The target is a DUF6950 domain-containing protein from Pseudomonadota.

Target sequence: METSTLARAPDWEERLAVLLDRKSEEPFKWGSNDCALFACDAIKAMTGSDPAEAFRGTYNDRAGSAVALREHGAGTLLKTATAWLGQSKHPAFAQRGDIVMKDRNTLGVCVGLHSWFVGEEHGQNGLVALPTADCSKAFTLPFAASTGEVR

Starting minibinder sequence: MSFKEKYLKFFKKVKKLFEEKVPNGKLEHVRSKSSGSYEIYLETEKGKLEIQYFERDGENILVIIIEPGLLEVKKEVKKIFQ

Predicted complex (target, then binder):
């Protein structure tokens, strides 16, 4: 029995909301709350599984993040997200809780018509909203699947 | 007091706050059909804010997500909720 895929917990909506509230006041920091790890925090909150476990705390600047993607990921952010979540889709098909990408270098989370992203390094603390339609790609965050027989 | 009645009292106060603090903001609110939560969206010159108001285990829960320019508005909304 294979159960290693990411799947949303039953209360994923509440988990995502609580995380985003907290993150809306959190500073950008390479290796803990950055262009990739913010979305991984959302995945961890919604599913209980952390796709970035090997990355966290292994780097502290932009150059280090690129090295981490080569050493612990699939080389680039796009390839790494694809390895975690499967083939991307057009952002028009993004639903609340799905992962989105902008500029091929930043992951965020879709909440509907808008998506939230980490703010910029050296910017004000918190998140940045972008229309989901302005994202470049989206990735489905799967719901839990049932493989049991119905009686 | 019902969950809907508690929300409407809360929303009335929050709407007045937004009109005072961010008078040119675009405000929308809706009840989610899937979760039954209330969602408030505010778009302003200072950024965007989203509120989720829902019930879990008999308690009302408030979540406020902001862009940084709205930190003081977030603090005021939390005071209204208390």
């Amino acid at each position: 029995m294979e159960t290693s895929t990411l799947a949303r917990a039953p209360d994923w909506e509440e988990r995502l909301a609580v995380l985003l509230d907290r993150k809306s006041e959190e500073p950008f920091k390479w290796g803990s709350n950055d262009c990739a790890l913010f979305a991984c925090d959302a995945i961890k909150a919604m599913t209980g599984s952390d796709p970035a476990e090997a990355f966290r705390g292994t780097y502290n600047d932009r150059a280090g993040s690129a090295v981490a993607l080569r050493e612990h990921g699939a080389g680039t952010l796009l390839k790494t997200a694809t390895a975690w979540l499967g083939q991307s889709k057009h952002p028009a098909f993004a639903q609340r809780g799905d992962i989105v990408m902008k500029d091929r270098n930043t992951l965020g989370v879709c909440v509907g018509l808008h998506s939230w992203f980490v703010g910029e390094e050296h910017g004000q603390n918190g998140l940045v909203a972008l229309p989901t339609a302005d994202c470049s790609k989206a990735f489905t965050l799967p719901f839990a699947a049932s493989t049991g027989e119905v009686r | 007091m019902s969950f809907k009645e508690k929300y409407l009292k809360f929303f009335k106060k929050v709407k007045k706050l937004f009109e005072e603090k961010v008078p040119n903001g675009k405000l929308e609110h809706v009840r989610s059909k899937s979760s039954g939560s209330y969602e408030i969206y505010l778009e302003t010159e200072k950024g965007k804010l989203e509120i989720q108001y829902f019930e879990r285990d008999g308690e009302n829960i408030l979540v406020i997500i902001i862009e940084p320019g709205l930190l003081e508005v977030k603090k005021e909304v939390k005071k209204i909720f208390q």

All structures and outcomes here are computed rather than measured, with each edit's effect inferred from a predicted interface.

## Variant 1: glutamine 52 to isoleucine

Gln52, on the binder's third strand, only grazes the target's Ala17 and Arg96. With isoleucine in its place, predicted affinity is about the same, and the starting design remains the reference. Ile52 rests against the target's Arg96, while nearby packing is both gained and lost, perhaps to no net effect.

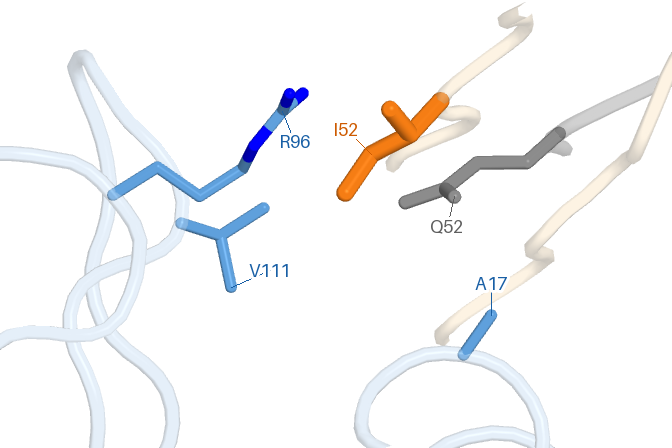
Glutamine 52 to isoleucine, with the old side chain gray, the new one orange, and target residues Ala17, Arg96 and Val111 blue. Only one of the repeated predictions is pictured each time, with dashes for its possible hydrogen bonds; a bond that most other predictions lack is treated as absent in the text.

## Variant 2: lysine 74 to asparagine

From the binder's second helix, Lys74 forms salt bridges with the target's Asp21 and Glu25, and hydrogen bonds to Ser24 and the Asp21 backbone. Predicted affinity falls sharply with asparagine, and the edit is dropped. The variant cannot be placed reliably on the target. A short, neutral amide probably lacks both the reach and the charge to engage this acidic patch.

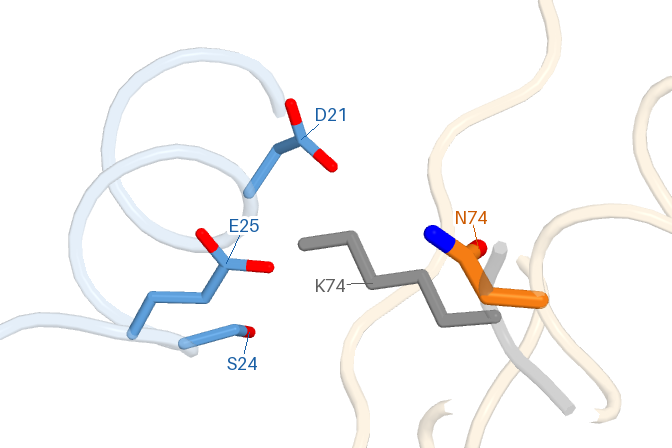
Lysine 74 to asparagine, beside the target's Asp21, Ser24 and Glu25.

## Variant 3: glutamate 67 to aspartate

The binder's loop residue Glu67 lies against the target's Trp116, Val128 and Ala129, and hydrogen bonds to the Ala129 backbone. The aspartate variant is expected to be a much weaker binder, so glutamate stays. No dependable binding geometry emerges. Aspartate keeps the charge but is one carbon shorter, which suggests that reach matters here.

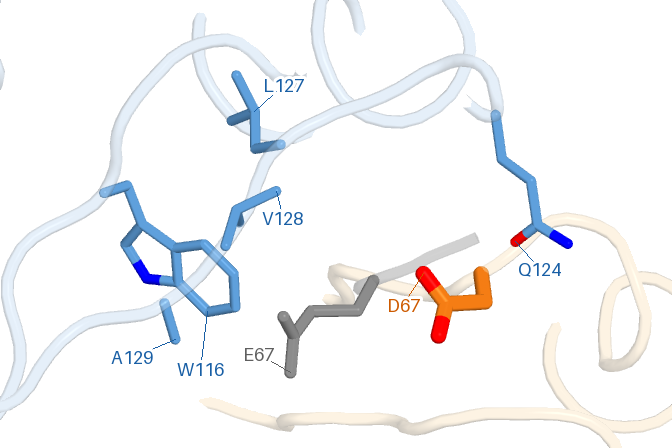
Glutamate 67 to aspartate, near the target's Trp116, Val128 and Ala129.

## Variant 4: isoleucine 64 to asparagine

Ile64, on the binder's fourth strand, hydrogen bonds through its backbone to the target's Asp21. Asparagine brings a large fall in predicted affinity and is not kept. The modelled placement is uncertain. Since asparagine offers the same backbone, the likelier problem is that a polar side chain supports the strand less well than a branched, hydrophobic one.

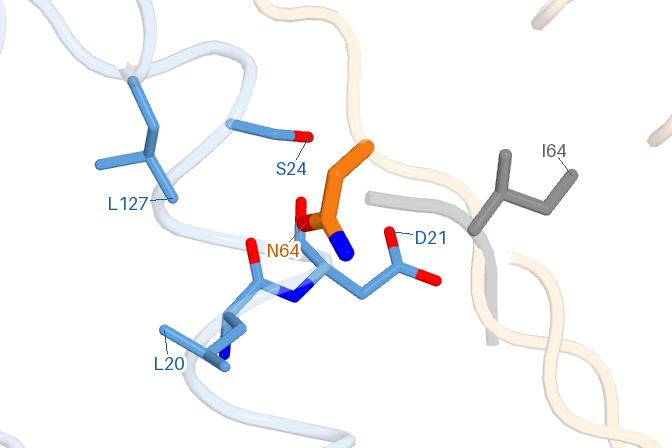
Isoleucine 64 to asparagine, laid onto the reference pose, with the target's Leu20, Asp21, Ser24 and Leu127.

## Variant 5: isoleucine 64 to valine

The same Ile64, with its backbone bond to the target's Asp21, now becomes valine. Predicted affinity rises greatly, and this variant becomes the reference. The bond persists, and the binder's Phe54 gains packing against the target's Ala17. Valine remains branched and hydrophobic, and its smaller size may let the sheet settle better, though the contacts alone hardly explain so large a gain.

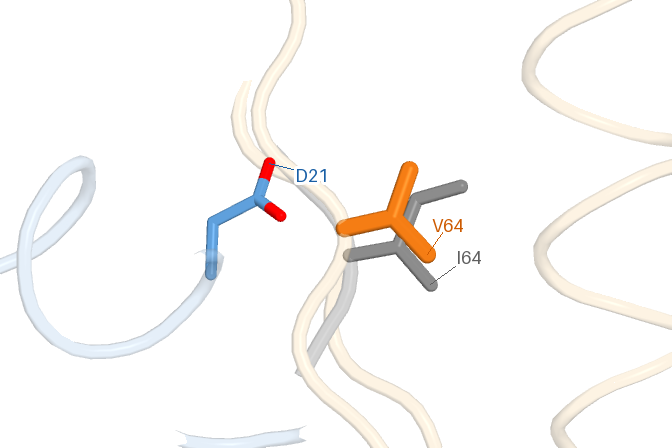
Isoleucine 64 to valine, beside the target's Asp21.

## Variant 6: glutamine 52 to histidine

In the new reference, the binder's Gln52 sits against the target's Ala17. With histidine, the design is expected to be a stronger binder, and the edit is carried forward. His52 keeps that packing and hydrogen bonds to the target's Arg96. A ring that can both pack and accept a hydrogen bond may suit this spot better than flexible glutamine or nonpolar isoleucine, although the bond does not appear in every model.

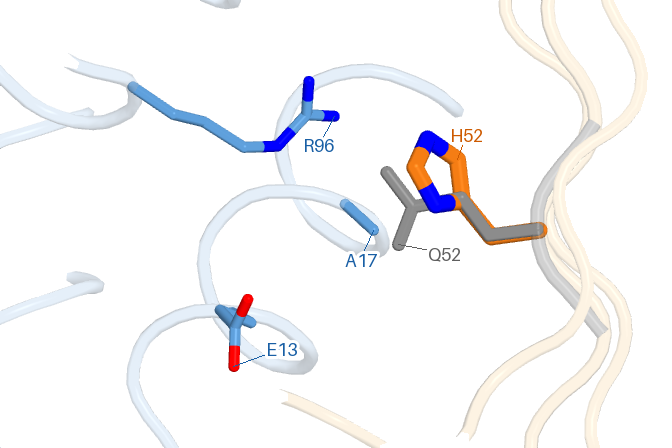
Glutamine 52 to histidine, with the target's Glu13, Ala17 and Arg96.

## Variant 7: valine 63 to alanine

Val63, on the binder's fourth strand, meets a target helix at Ala17, Val18 and Asp21. Predicted affinity rises with alanine, making this the new reference. Ala63 touches only Ala17, while the binder's Arg56 gains a salt bridge to the target's Asp11. Less bulk probably lets the strand lie more comfortably against the helix, even though the residue itself touches less.

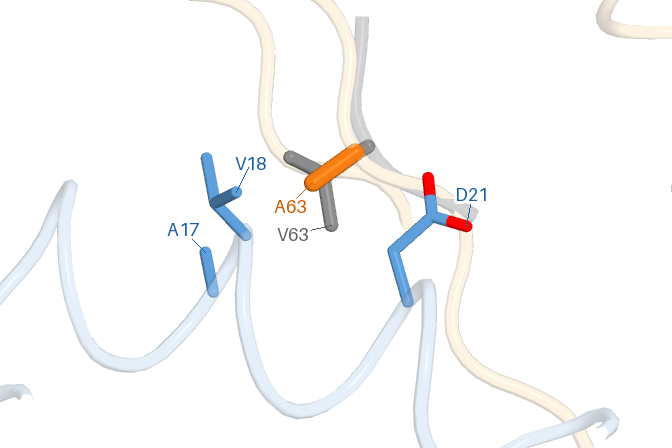
Valine 63 to alanine, facing the target's Ala17, Val18 and Asp21.

## Variant 8: glutamate 67 to valine

Valine replaces the binder's Glu67, which contacts the target's Trp116, Val128 and Ala129. Predicted affinity falls, and the reference stands. Val67 retains only the Trp116 contact, and its side chain cannot hydrogen bond to the Ala129 backbone. Together with the aspartate result, this suggests a need for both length and a polar tip.

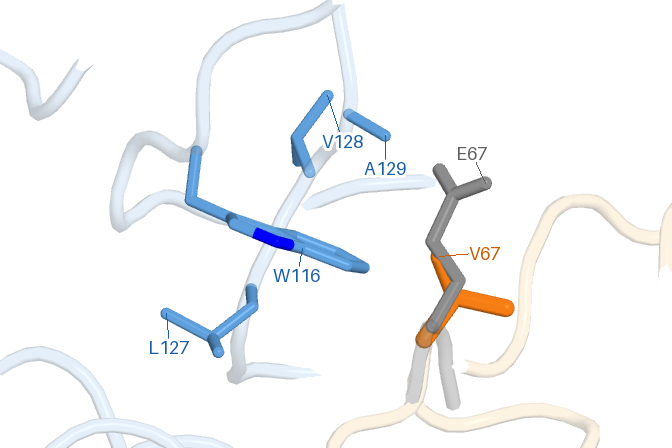
Glutamate 67 to valine, with the target's Trp116, Leu127, Val128 and Ala129.

## Variant 9: glutamate 43 to tyrosine

Glu43, on the binder's second strand, makes no lasting contact with the target. Tyrosine leaves predicted affinity essentially unchanged and is not adopted. It finds no consistent partner either, so this position probably lies outside the working interface.

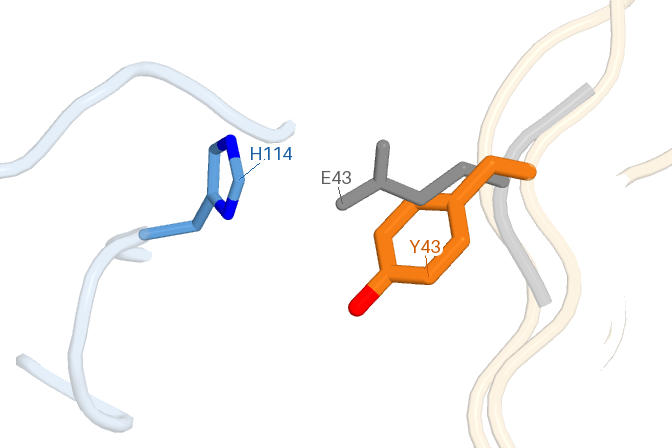
Glutamate 43 to tyrosine, shown with the target's His114.

## Variant 10: lysine 48 to arginine

Lys48, on the binder's third strand, leans on the target's His114 and Ala129. Predicted affinity holds level with arginine, so lysine remains. Arg48 keeps the packing and adds a hydrogen bond to His114. Meanwhile, the target's Arg96 trades the binder's Tyr41 and Glu50 for its Glu39, and these changes may balance out.

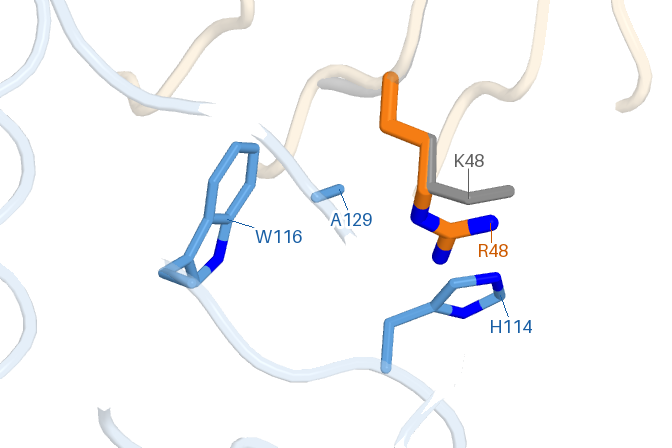
Lysine 48 to arginine, near the target's His114, Trp116 and Ala129.

## Variant 11: lysine 48 to leucine

This edit removes the charge of the binder's Lys48 beside the target's His114 and Ala129. The variant is expected to bind about as well as the reference, which is retained. Leu48 touches both residues and also the target's Trp116. Lysine, arginine and leucine all offer a hydrocarbon stretch for packing, and charge seems to matter little here.

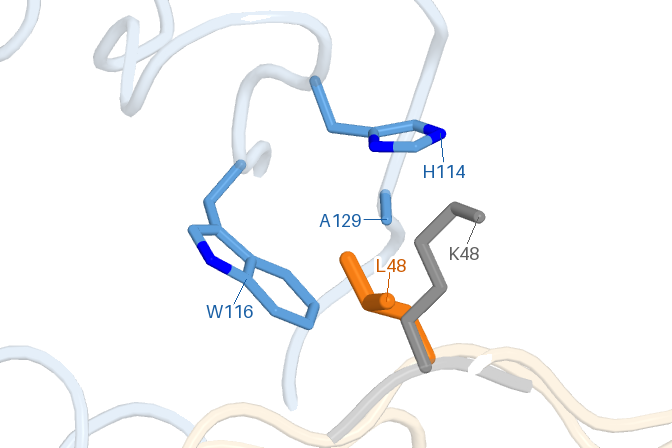
Lysine 48 to leucine, near the target's His114, Trp116 and Ala129.

## Variant 12: leucine 71 to arginine

Leu71, on the binder's second helix, rests on the target's Glu25. Arginine makes little difference to predicted affinity and is set aside. Instead of pairing with Glu25, it hydrogen bonds to the backbone of the target's Asn125, apparently exchanging one modest contact for another.

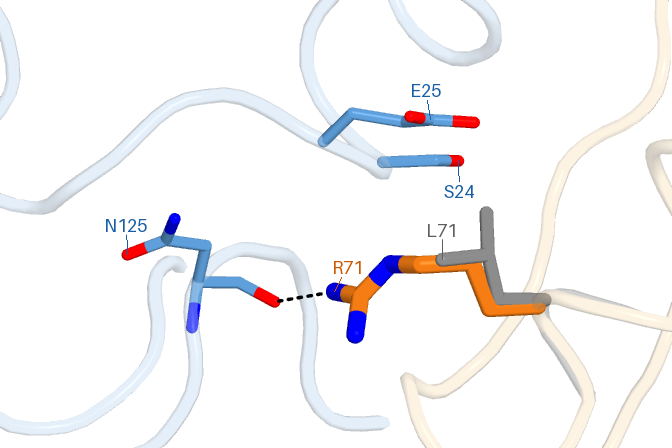
Leucine 71 to arginine, with the target's Ser24, Glu25 and Asn125.

## Variant 13: alanine 63 to leucine

The binder's Ala63 touches just Ala17 on the target helix. With leucine, predicted affinity falls steeply, and alanine stays. Leu63 reaches the target's Leu16, Ala17 and Leu20, but the binder shifts, and its Ser34 and Ser35 lose the target's Glu13. Since alanine outranks both valine and leucine, there is probably little room here, and added bulk displaces contacts elsewhere.

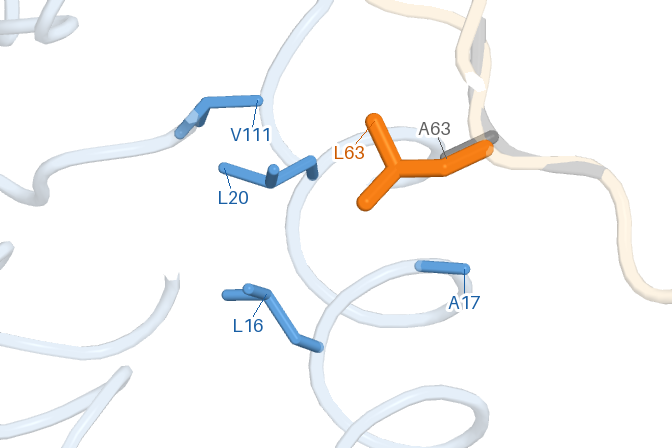
Alanine 63 to leucine, with the reference binder laid onto the new pose by the target's Leu16, Ala17, Leu20 and Val111.

## Variant 14: lysine 78 to arginine

Lys78, one helical turn from the binder's Lys74, forms a salt bridge with the target's Asp21. The arginine variant is expected to be neither stronger nor weaker, leaving the reference in place. The bridge survives, so either positive side chain appears to serve.

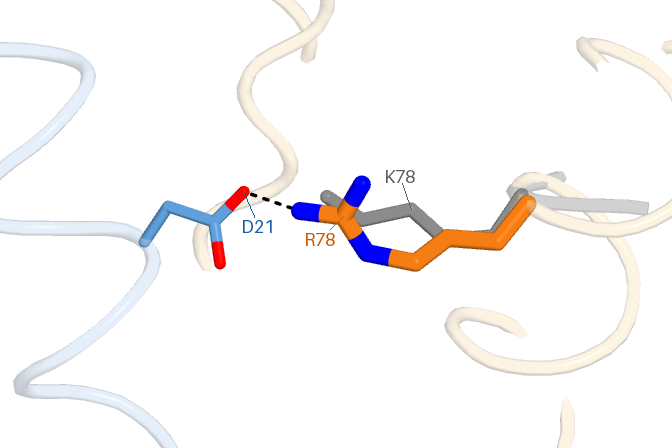
Lysine 78 to arginine, beside the target's Asp21.

## Variant 15: proline 68 to glycine

Pro68, in a binder loop, lies against the target's Gln124. Predicted affinity barely moves with glycine, and proline is kept. Gly68 only brushes the target's Gln124 to Leu127, while the binder's Ile66 gains a backbone-to-backbone hydrogen bond with Leu127. A more flexible loop may thus recover what it loses in packing.

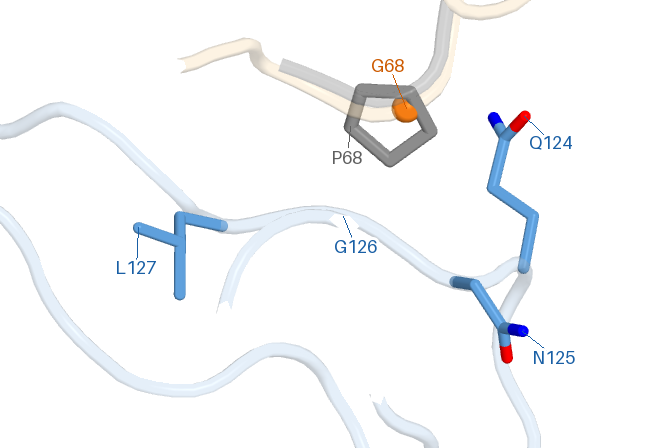
Proline 68 to glycine, along the target's Gln124, Asn125, Gly126 and Leu127.

## Variant 16: tyrosine 41 to aspartate

Tyr41, on the binder's second strand, hydrogen bonds to the target's Arg96. Aspartate gives similar predicted affinity and is not carried forward. Asp41 scarcely reaches the target's His114, and Arg96 switches its salt bridge from the binder's Glu50 to Glu39. This target arginine seems able to use alternative partners.

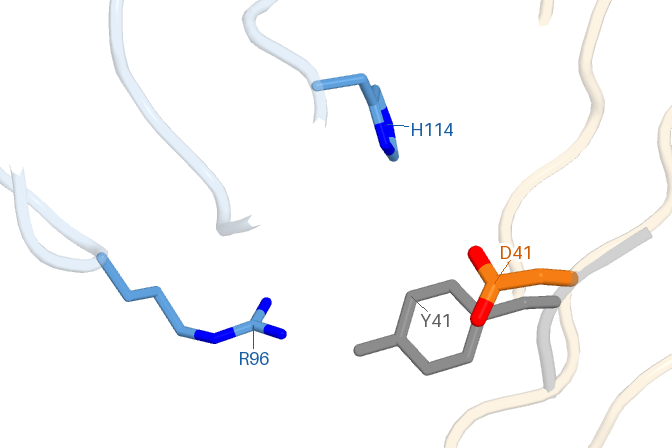
Tyrosine 41 to aspartate, with the target's Arg96 and His114.

## Variant 17: leucine 71 to tyrosine

An aromatic side chain replaces the binder's Leu71, which contacts the target's Glu25. Predicted affinity stays about level, and the reference is unchanged. Tyr71 preserves that packing, while the binder's His52 takes over from Tyr41 in bonding to the target's Arg96. The ring appears to add little that leucine does not supply.

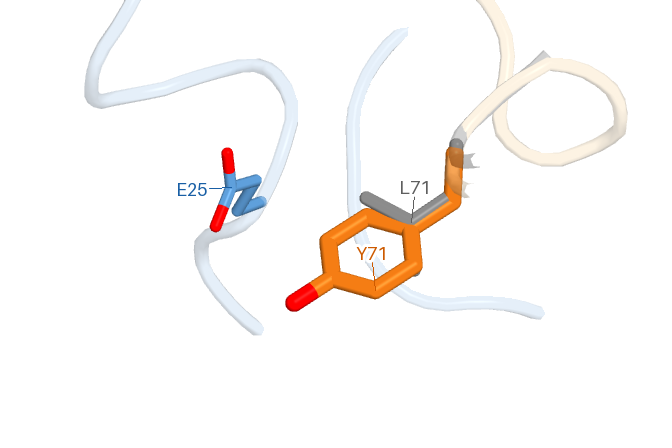
Leucine 71 to tyrosine, beside the target's Glu25.

## What the predictions favor

The best design is variant 7, which combines isoleucine 64 to valine, glutamine 52 to histidine and valine 63 to alanine. It is expected to be a much stronger binder than the starting design.

Final sequence: MSFKEKYLKFFKKVKKLFEEKVPNGKLEHVRSKSSGSYEIYLETEKGKLEIHYFERDGENILAVIIEPGLLEVKKEVKKIFQ

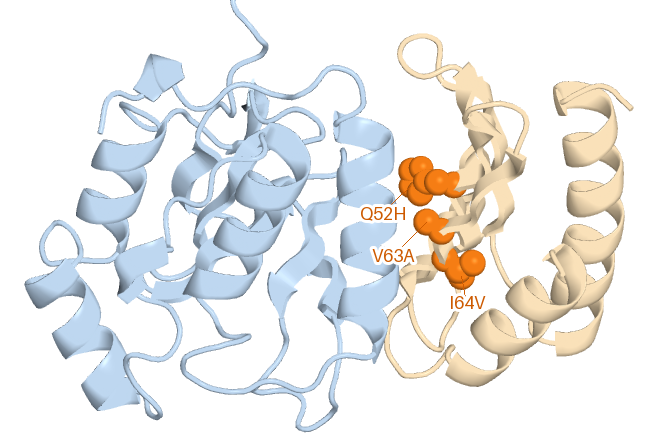
The final complex, with the target pale blue, the binder pale orange, and side chains that differ from the start as orange spheres.

The predictions favor a binder sheet that fits closely against the target helix around Ala17. That means a small side chain at binder position 63, a compact, branched hydrophobic one at 64, and histidine at 52. The binder's Phe54 and Ile65 add packing, and its Arg56 pairs with the target's Asp11 and Glu14, though no variant tests these positions.

Around this center, the models favor long, positive side chains at binder positions 74 and 78, facing the acidic patch of the target's Asp21 and Glu25. They also favor glutamate at 67, which lies against the target's Trp116 and reaches the Ala129 backbone. Binder positions 41, 43, 48, 68 and 71 tolerate the edits tried, without a clear gain. The predictions argue against bulk at 63, a polar residue such as asparagine at 64, and shorter replacements for Glu67 or Lys74.